# Mutations in a minibinder against the antirestriction protein ArdA

The binder covered a largely helical surface of the bacterial antirestriction protein ArdA, where hydrophobic side chains lay among polar and charged ones. The binder, an 86-residue miniprotein, faced this surface mainly with its second helix, helped by a loop and its first helix.

Target sequence: MPRSLKDDVISTAESFAANFADRGNFDFSVESLRPLDDLLDEISDFVTDDEHLDSVCSMAGCYIFEVARRNYGGEYYWAAEKEQPVLITGEPAFSISIFAFDKVRGRLANGSEDDIPFYFEGYVQAVEEGKKTGYNATIV

Starting binder sequence: GIIYEYLKGDDGKPLVYIEYNEEKGELEYYILGRKVSKESFESFFEFVKENGFPDVKDMTEDELKKADKLFLKHTVYKALDNFQNQ

Co-folded model of the target and the binder:
Amino acid sequence: MPRSLKDDVISTAESFAANFADRGNFDFSVESLRPLDDLLDEISDFVTDDEHLDSVCSMAGCYIFEVARRNYGGEYYWAAEKEQPVLITGEPAFSISIFAFDKVRGRLANGSEDDIPFYFEGYVQAVEEGKKTGYNATIV
Amino acid sequence: GIIYEYLKGDDGKPLVYIEYNEEKGELEYYILGRKVSKESFESFFEFVKENGFPDVKDMTEDELKKADKLFLKHTVYKALDNFQNQ
């Protein structure tokens, strides 16, 4: 039976949380994004192969996606032009989109200036604005 | 407060220890400032033994950091292998 995009993201995120349980309490809380960010900082010191980096982006990205979806809702779509999932929160009343694989890639490449908890707060603020005003955005 | 300390840094900072959290009524396990599960704490001790490091209580701070980094590398590459074989 083919698995849906949603099932793939969920499965990958849960595998991430289990595999890295010794590096943080990955319970899909917003607070768990701090140990995620710390882990990505450490990983950036030694993972340099492009295929491995892509896998890290997928695994940690799926975790971020599930933190967002479990706490704020939304639906997954495949963004063919970016070759990754997008989570869109608020439909049909509003639309706040995130590309978590891109966010992890930026964190790995740019360091602490691309702080994951900071970007996630931007997503949360956008969702709350969407609830109030119908604001739409793609959070980058 | 700390109920058992396995290793303290040169500046007196506890590095590997168990703390009782009075508000939650539970034990908390720490390695290099990182809160971990009991199971992960025990796995780190096993890893140290299996990989030829000194016992944790006998480590320098530098040896602890090297052991923890090697443990992370093994964890990451195992996770990558599992992911890429799906």

All structures and binding effects described here were predicted by computation, and none was measured. Each trial mutated the running best, initially the starting binder, and was compared with it.

## Trial 1: A79R/Q84G

A79R/Q84G, in the second helix, gave a large predicted loss. Binder A79 had rested against target N19 and F20, and binder Q84 had hydrogen-bonded to target S55. The variant could not be placed reliably. Arginine may have crowded the site, while glycine removed a hydrogen-bonding side chain and could have loosened the helix.

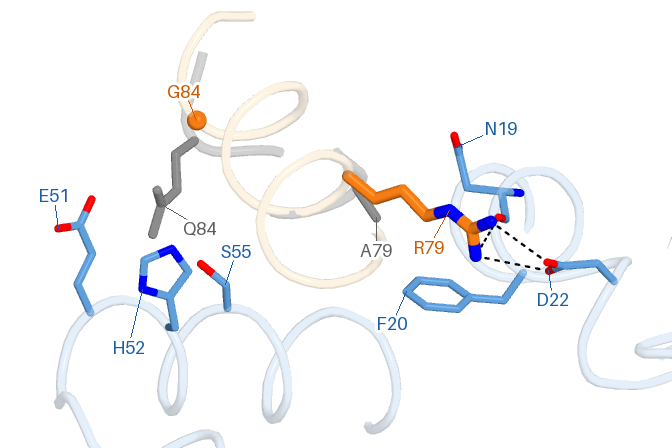
A79R/Q84G near target N19, F20 and S55, with old side chains in gray, new ones in orange and target residues in blue. Only one of the repeated predictions is pictured each time, with dashes for its possible hydrogen bonds; the discussion ignores those that don't recur across predictions.

## Trial 2: L72E

Predicted binding was greatly reduced by L72E alone. The leucine, in the second helix, had nestled among target R23, L39, E42 and F46. No dependable binding mode emerged with glutamate, probably because it brought a negative charge into a partly hydrophobic site beside target E42.

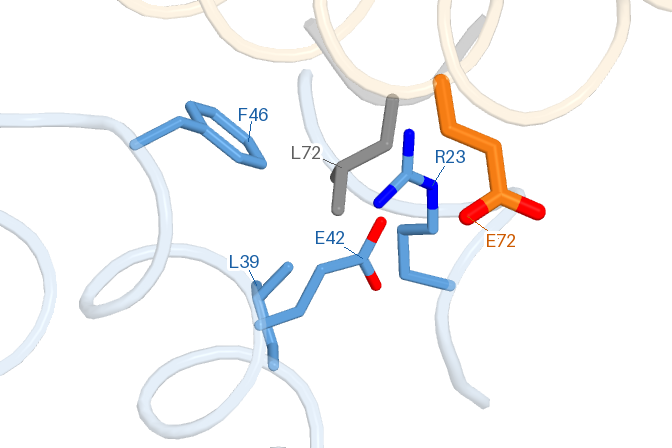
L72E among target R23, L39, E42 and F46.

## Trial 3: S40E/F83W

S40E/F83W produced a large predicted loss. In the first helix, binder E40 touched target D22 as serine had, but now set two acids together. In the second, binder F83 had spanned target T12, S55, S58 and M59, whereas tryptophan retained only T12. Binder T75 also lost target F20. Repulsion and poorer packing may both have contributed.

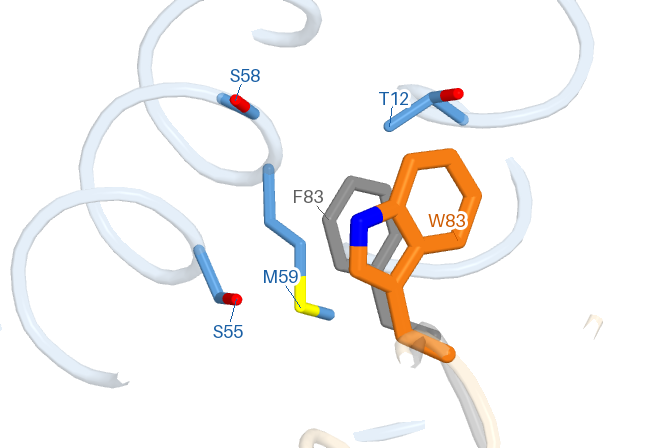
F83W with target T12, S55, S58 and M59.

## Trial 4: K69R/F83W

With K69R/F83W, predicted binding was reduced. Binder K69, in the second helix, had only grazed target D45, and arginine formed a salt bridge there. Binder W83 kept target T12, S55 and M59 but lost S58. The larger ring may have fitted less well, although its effect was not isolated.

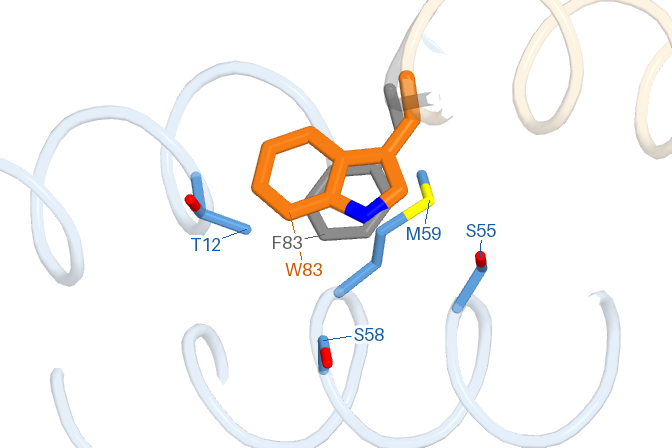
F83W beside target T12, S55, S58 and M59.

## Trial 5: N21D

N21D left predicted binding essentially unchanged, and it was not carried forward. Neither asparagine nor aspartate at this position in the binder's second strand consistently reached the target, which probably explains why the added charge mattered little.

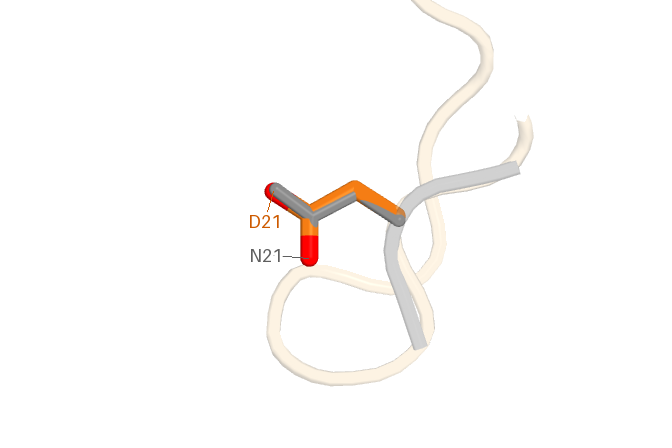
N21D, with the old binder superimposed on the new pose and no target residue near enough to draw.

## Trial 6: R34Q/L72M

A large predicted loss followed R34Q/L72M. The binder's loop residue R34 had hydrogen-bonded to the backbone of target D22 and leaned on target R23, despite their shared positive charge. Glutamine kept neither interaction. Binder M72 retained target R23, L39 and E42 but lost F46, and binder T75 lost target F20. Either mutation could have been responsible.

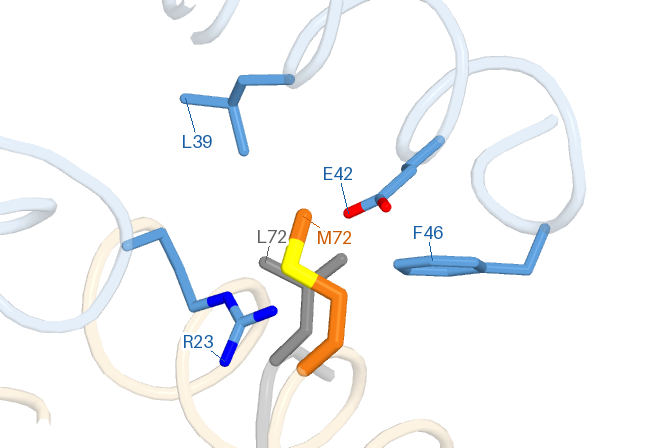
L72M among target R23, L39, E42 and F46.

## Trial 7: V36K/F83M

V36K/F83M reduced predicted binding. In the binder's loop, V36 had brushed target D22, whereas lysine placed a positive charge near target R23. Binder M83 kept target M59 but exchanged T12, S55 and S58 for S15 and F16. The hydrogen bonds from binder R34 and Q84 also disappeared, suggesting a disturbance at both ends of the interface.

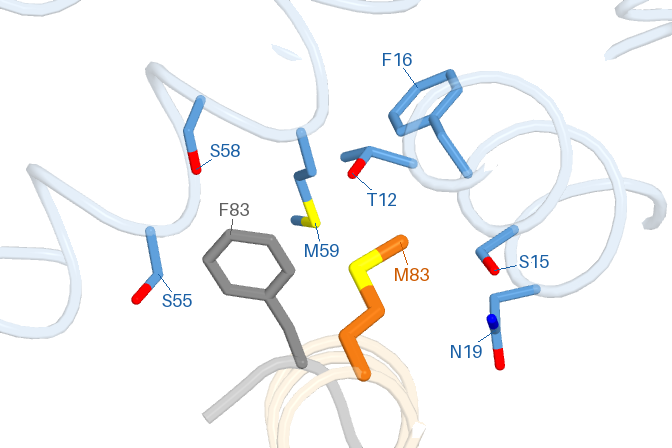
F83M with target T12, S15, F16, S55, S58 and M59.

## Trial 8: S40Y/K69V

Predicted binding fell sharply with S40Y/K69V. Binder S40 had sat against target D22, and binder K69 had lain at the edge of target D45. The variant's placement was uncertain. Tyrosine may have been too bulky, and valine both removed a complementary charge and is less suited to a helix.

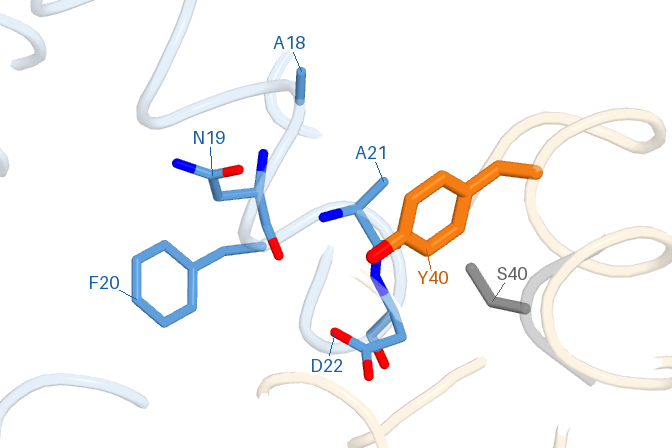
S40Y near target N19, F20 and D22, with the variant superimposed on the earlier design's pose.

## Trial 9: F71Y/A79P

F71Y/A79P led to a large predicted loss. Binder F71 had made only marginal contact with target D22 and R23, while binder A79 had met target N19 and F20. No reliable complex was obtained. Proline, which lacks the backbone NH that a helix needs, was the likelier cause, but it was not tested separately.

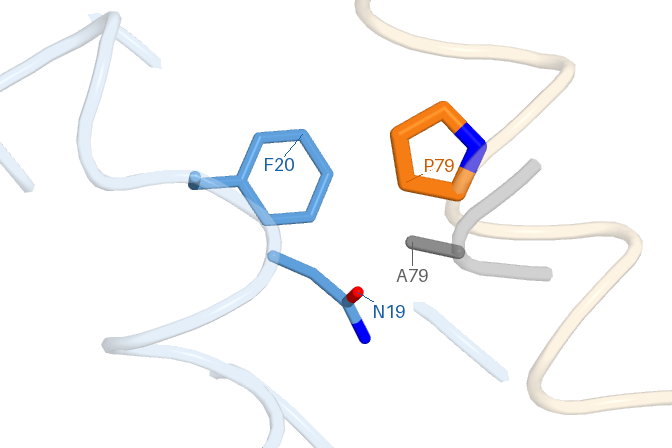
A79P beside target N19 and F20.

## Trial 10: R34E/Q84N

The outcome of R34E/Q84N was a predicted loss. Binder E34 gave up arginine's contacts with target D22 and R23, and formed no salt bridge with R23 despite the opposite charge. Binder N84 preserved the hydrogen bond to target S55. The contacts therefore pointed toward the loop mutation, without establishing it as the cause.

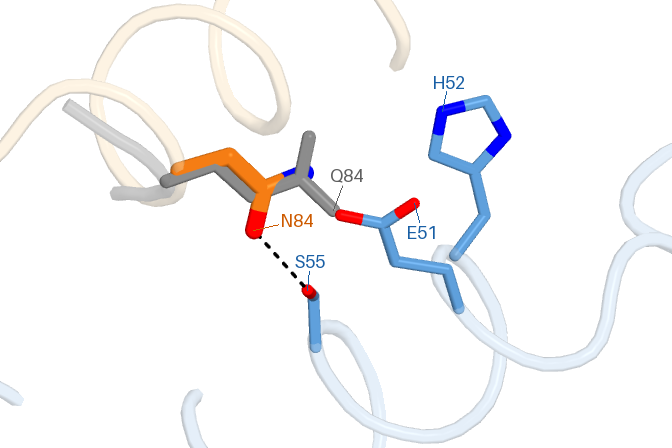
Q84N near target E51, H52 and S55.

## Trial 11: L72I/N82L

L72I/N82L greatly reduced predicted binding, and the variant found no well-defined position on the target. Binder N82, in the second helix, had made no lasting target contact, whereas binder L72 had lain against target R23, L39, E42 and F46. Isoleucine branches closer to the backbone and may have fitted poorly, though N82L could also have contributed.

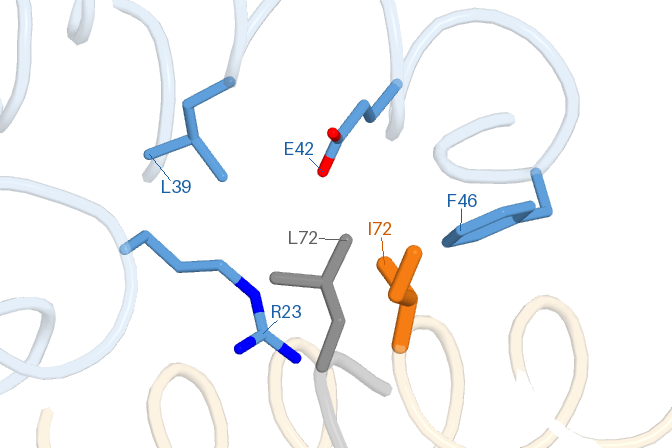
L72I among target R23, L39, E42 and F46.

## Trial 12: A79I/Q84N

A79I/Q84N gave a predicted gain and became the running best. Binder I79 kept alanine's contacts with target N19 and F20 and also reached M59, plausibly filling hydrophobic space. Binder N84 retained the hydrogen bond to target S55 and added another to E51, against which it also rested. Neither mutation could be credited separately.

Nearby, binder L80 gained contact with target V56, and binder D81 hydrogen-bonded to target H52. The gain came even though binder R34 lost its bond to target D22, and binder T75 and V76 lost target F20.

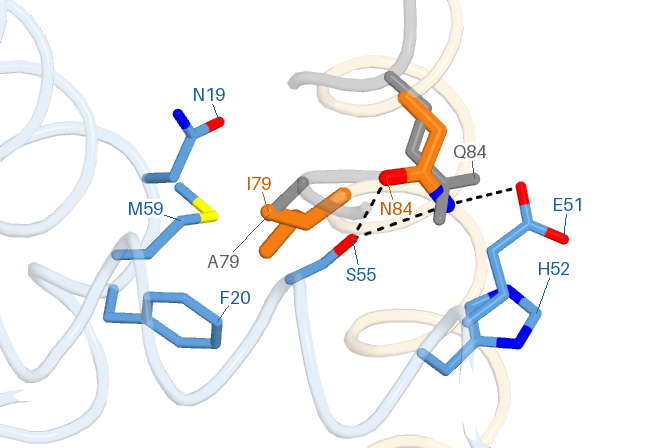
A79I/Q84N with target N19, F20, E51, H52, S55 and M59.

## Trial 13: K69Y/F83H

K69Y/F83H caused a large predicted loss. In the running best, binder K69 formed a salt bridge with target D45, and binder F83 still covered target T12, S55, S58 and M59. The variant's binding mode was unresolved. Tyrosine could not supply the positive charge, and histidine's smaller, more polar ring may have packed less well.

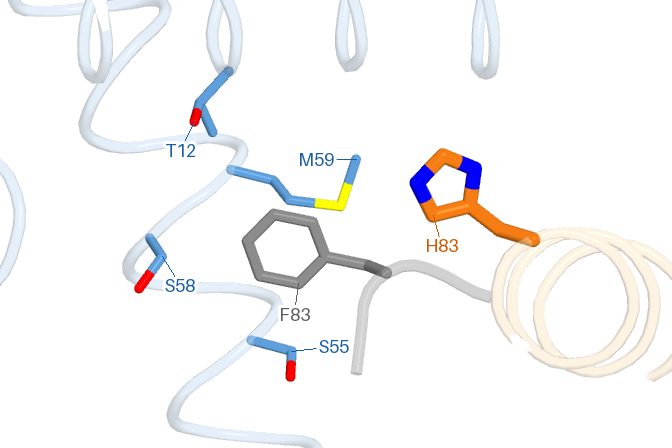
F83H near target T12, S55, S58 and M59, with the variant superimposed on the earlier design's pose.

## Trial 14: R34L/N84Q

Predicted binding was reduced by R34L/N84Q. Binder L34 removed the positive charge beside target R23 and touched both D22 and R23. Binder Q84 still hydrogen-bonded to target S55, but its bond to E51 now went to the backbone. Binder V76 regained target F20. These contacts did not clearly account for the loss.

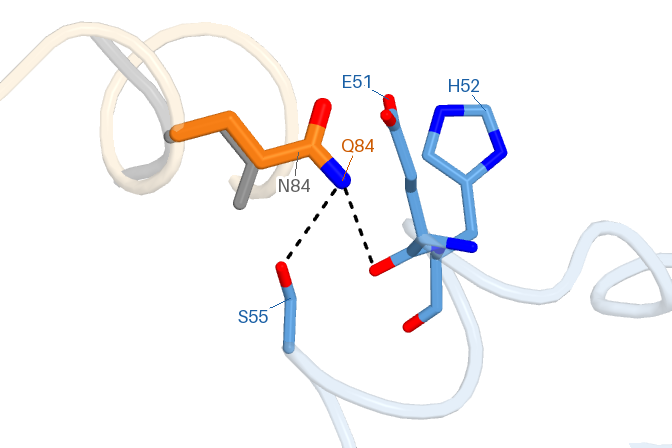
N84Q near target E51, H52 and S55.

## Trial 15: L72E/I79V

L72E/I79V resulted in a large predicted loss, with no trustworthy placement. Binder L72 had contacted target R23, E42 and F46, and binder I79 had contacted target N19, F20 and M59. Since L72E alone had been very damaging in trial 2, little could be inferred about the shorter valine.

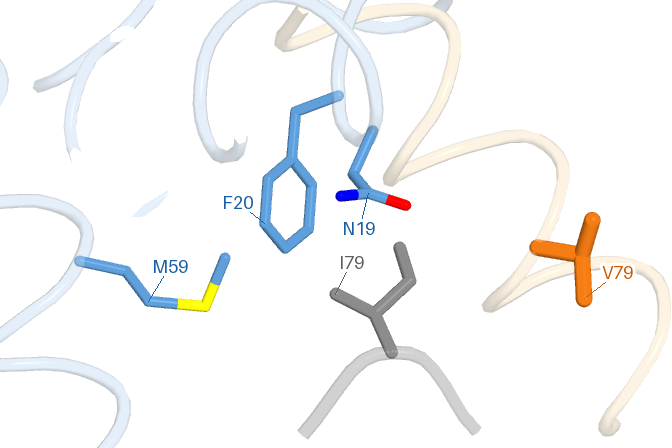
I79V near target N19, F20 and M59, with the variant superimposed on the earlier design's pose.

## Trial 16: R34F

R34F improved predicted binding and was carried forward. Phenylalanine kept the binder loop against target R23 without arginine's like charge, and may have offered a favorable aromatic face to the target's guanidinium group. Removing the charge was probably not the whole explanation, since glutamine, glutamate and leucine here had all accompanied losses, albeit alongside other mutations.

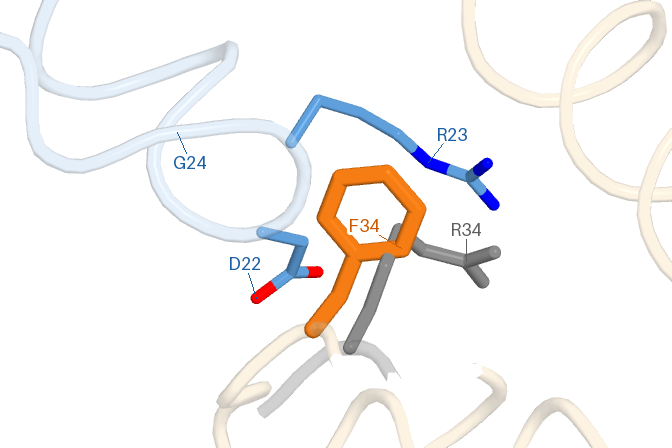
R34F beside target D22, R23 and G24.

## The final design

The best design overall carried R34F/A79I/Q84N. Its predicted binding was greatly improved over the start, and its interface was modelled with confidence.

Final binder sequence: GIIYEYLKGDDGKPLVYIEYNEEKGELEYYILGFKVSKESFESFFEFVKENGFPDVKDMTEDELKKADKLFLKHTVYKILDNFNNQ

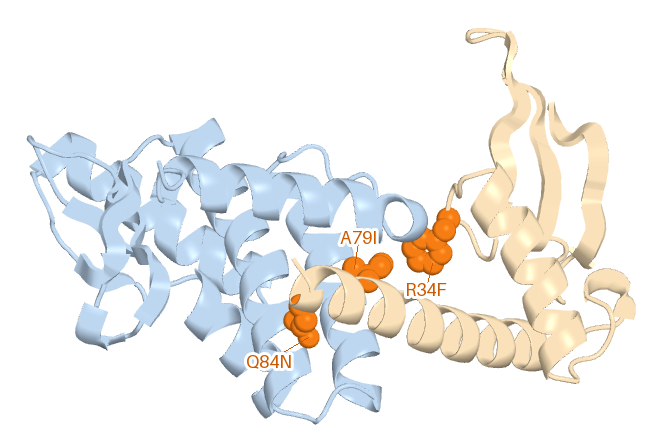
The final complex, with the target in pale blue, the binder in pale orange and side chains that differ from the start as orange spheres.

## What this target wants from a binder

The predictions favored a hydrophobic helical face. Binder L72 met target R23, L39 and E42, binder V76 met target I43 and F46, and binder I79 met target N19, F20 and M59. Binder Y77 and L80 flanked target H52, and binder F83 covered target T12, S55, S58 and M59. Shape appeared to matter, since every replacement of binder L72 or F83 accompanied a predicted loss, although only L72E was tested alone.

Around this face, the models placed complementary polar groups. Binder D68 and K69 formed salt bridges with target R23 and D45, respectively. Binder D81 hydrogen-bonded to target H52, binder N84 to target E51 and S55, and binder S40 to target D22. At binder position 34, the predictions favored an aromatic ring against target R23.

They argued most directly against an acid at binder position 72. More tentatively, because the mutations came in pairs, they disfavored arginine or proline at binder position 79, an acidic or bulky residue at 40, lysine at 36, and removal of the positive charge at 69.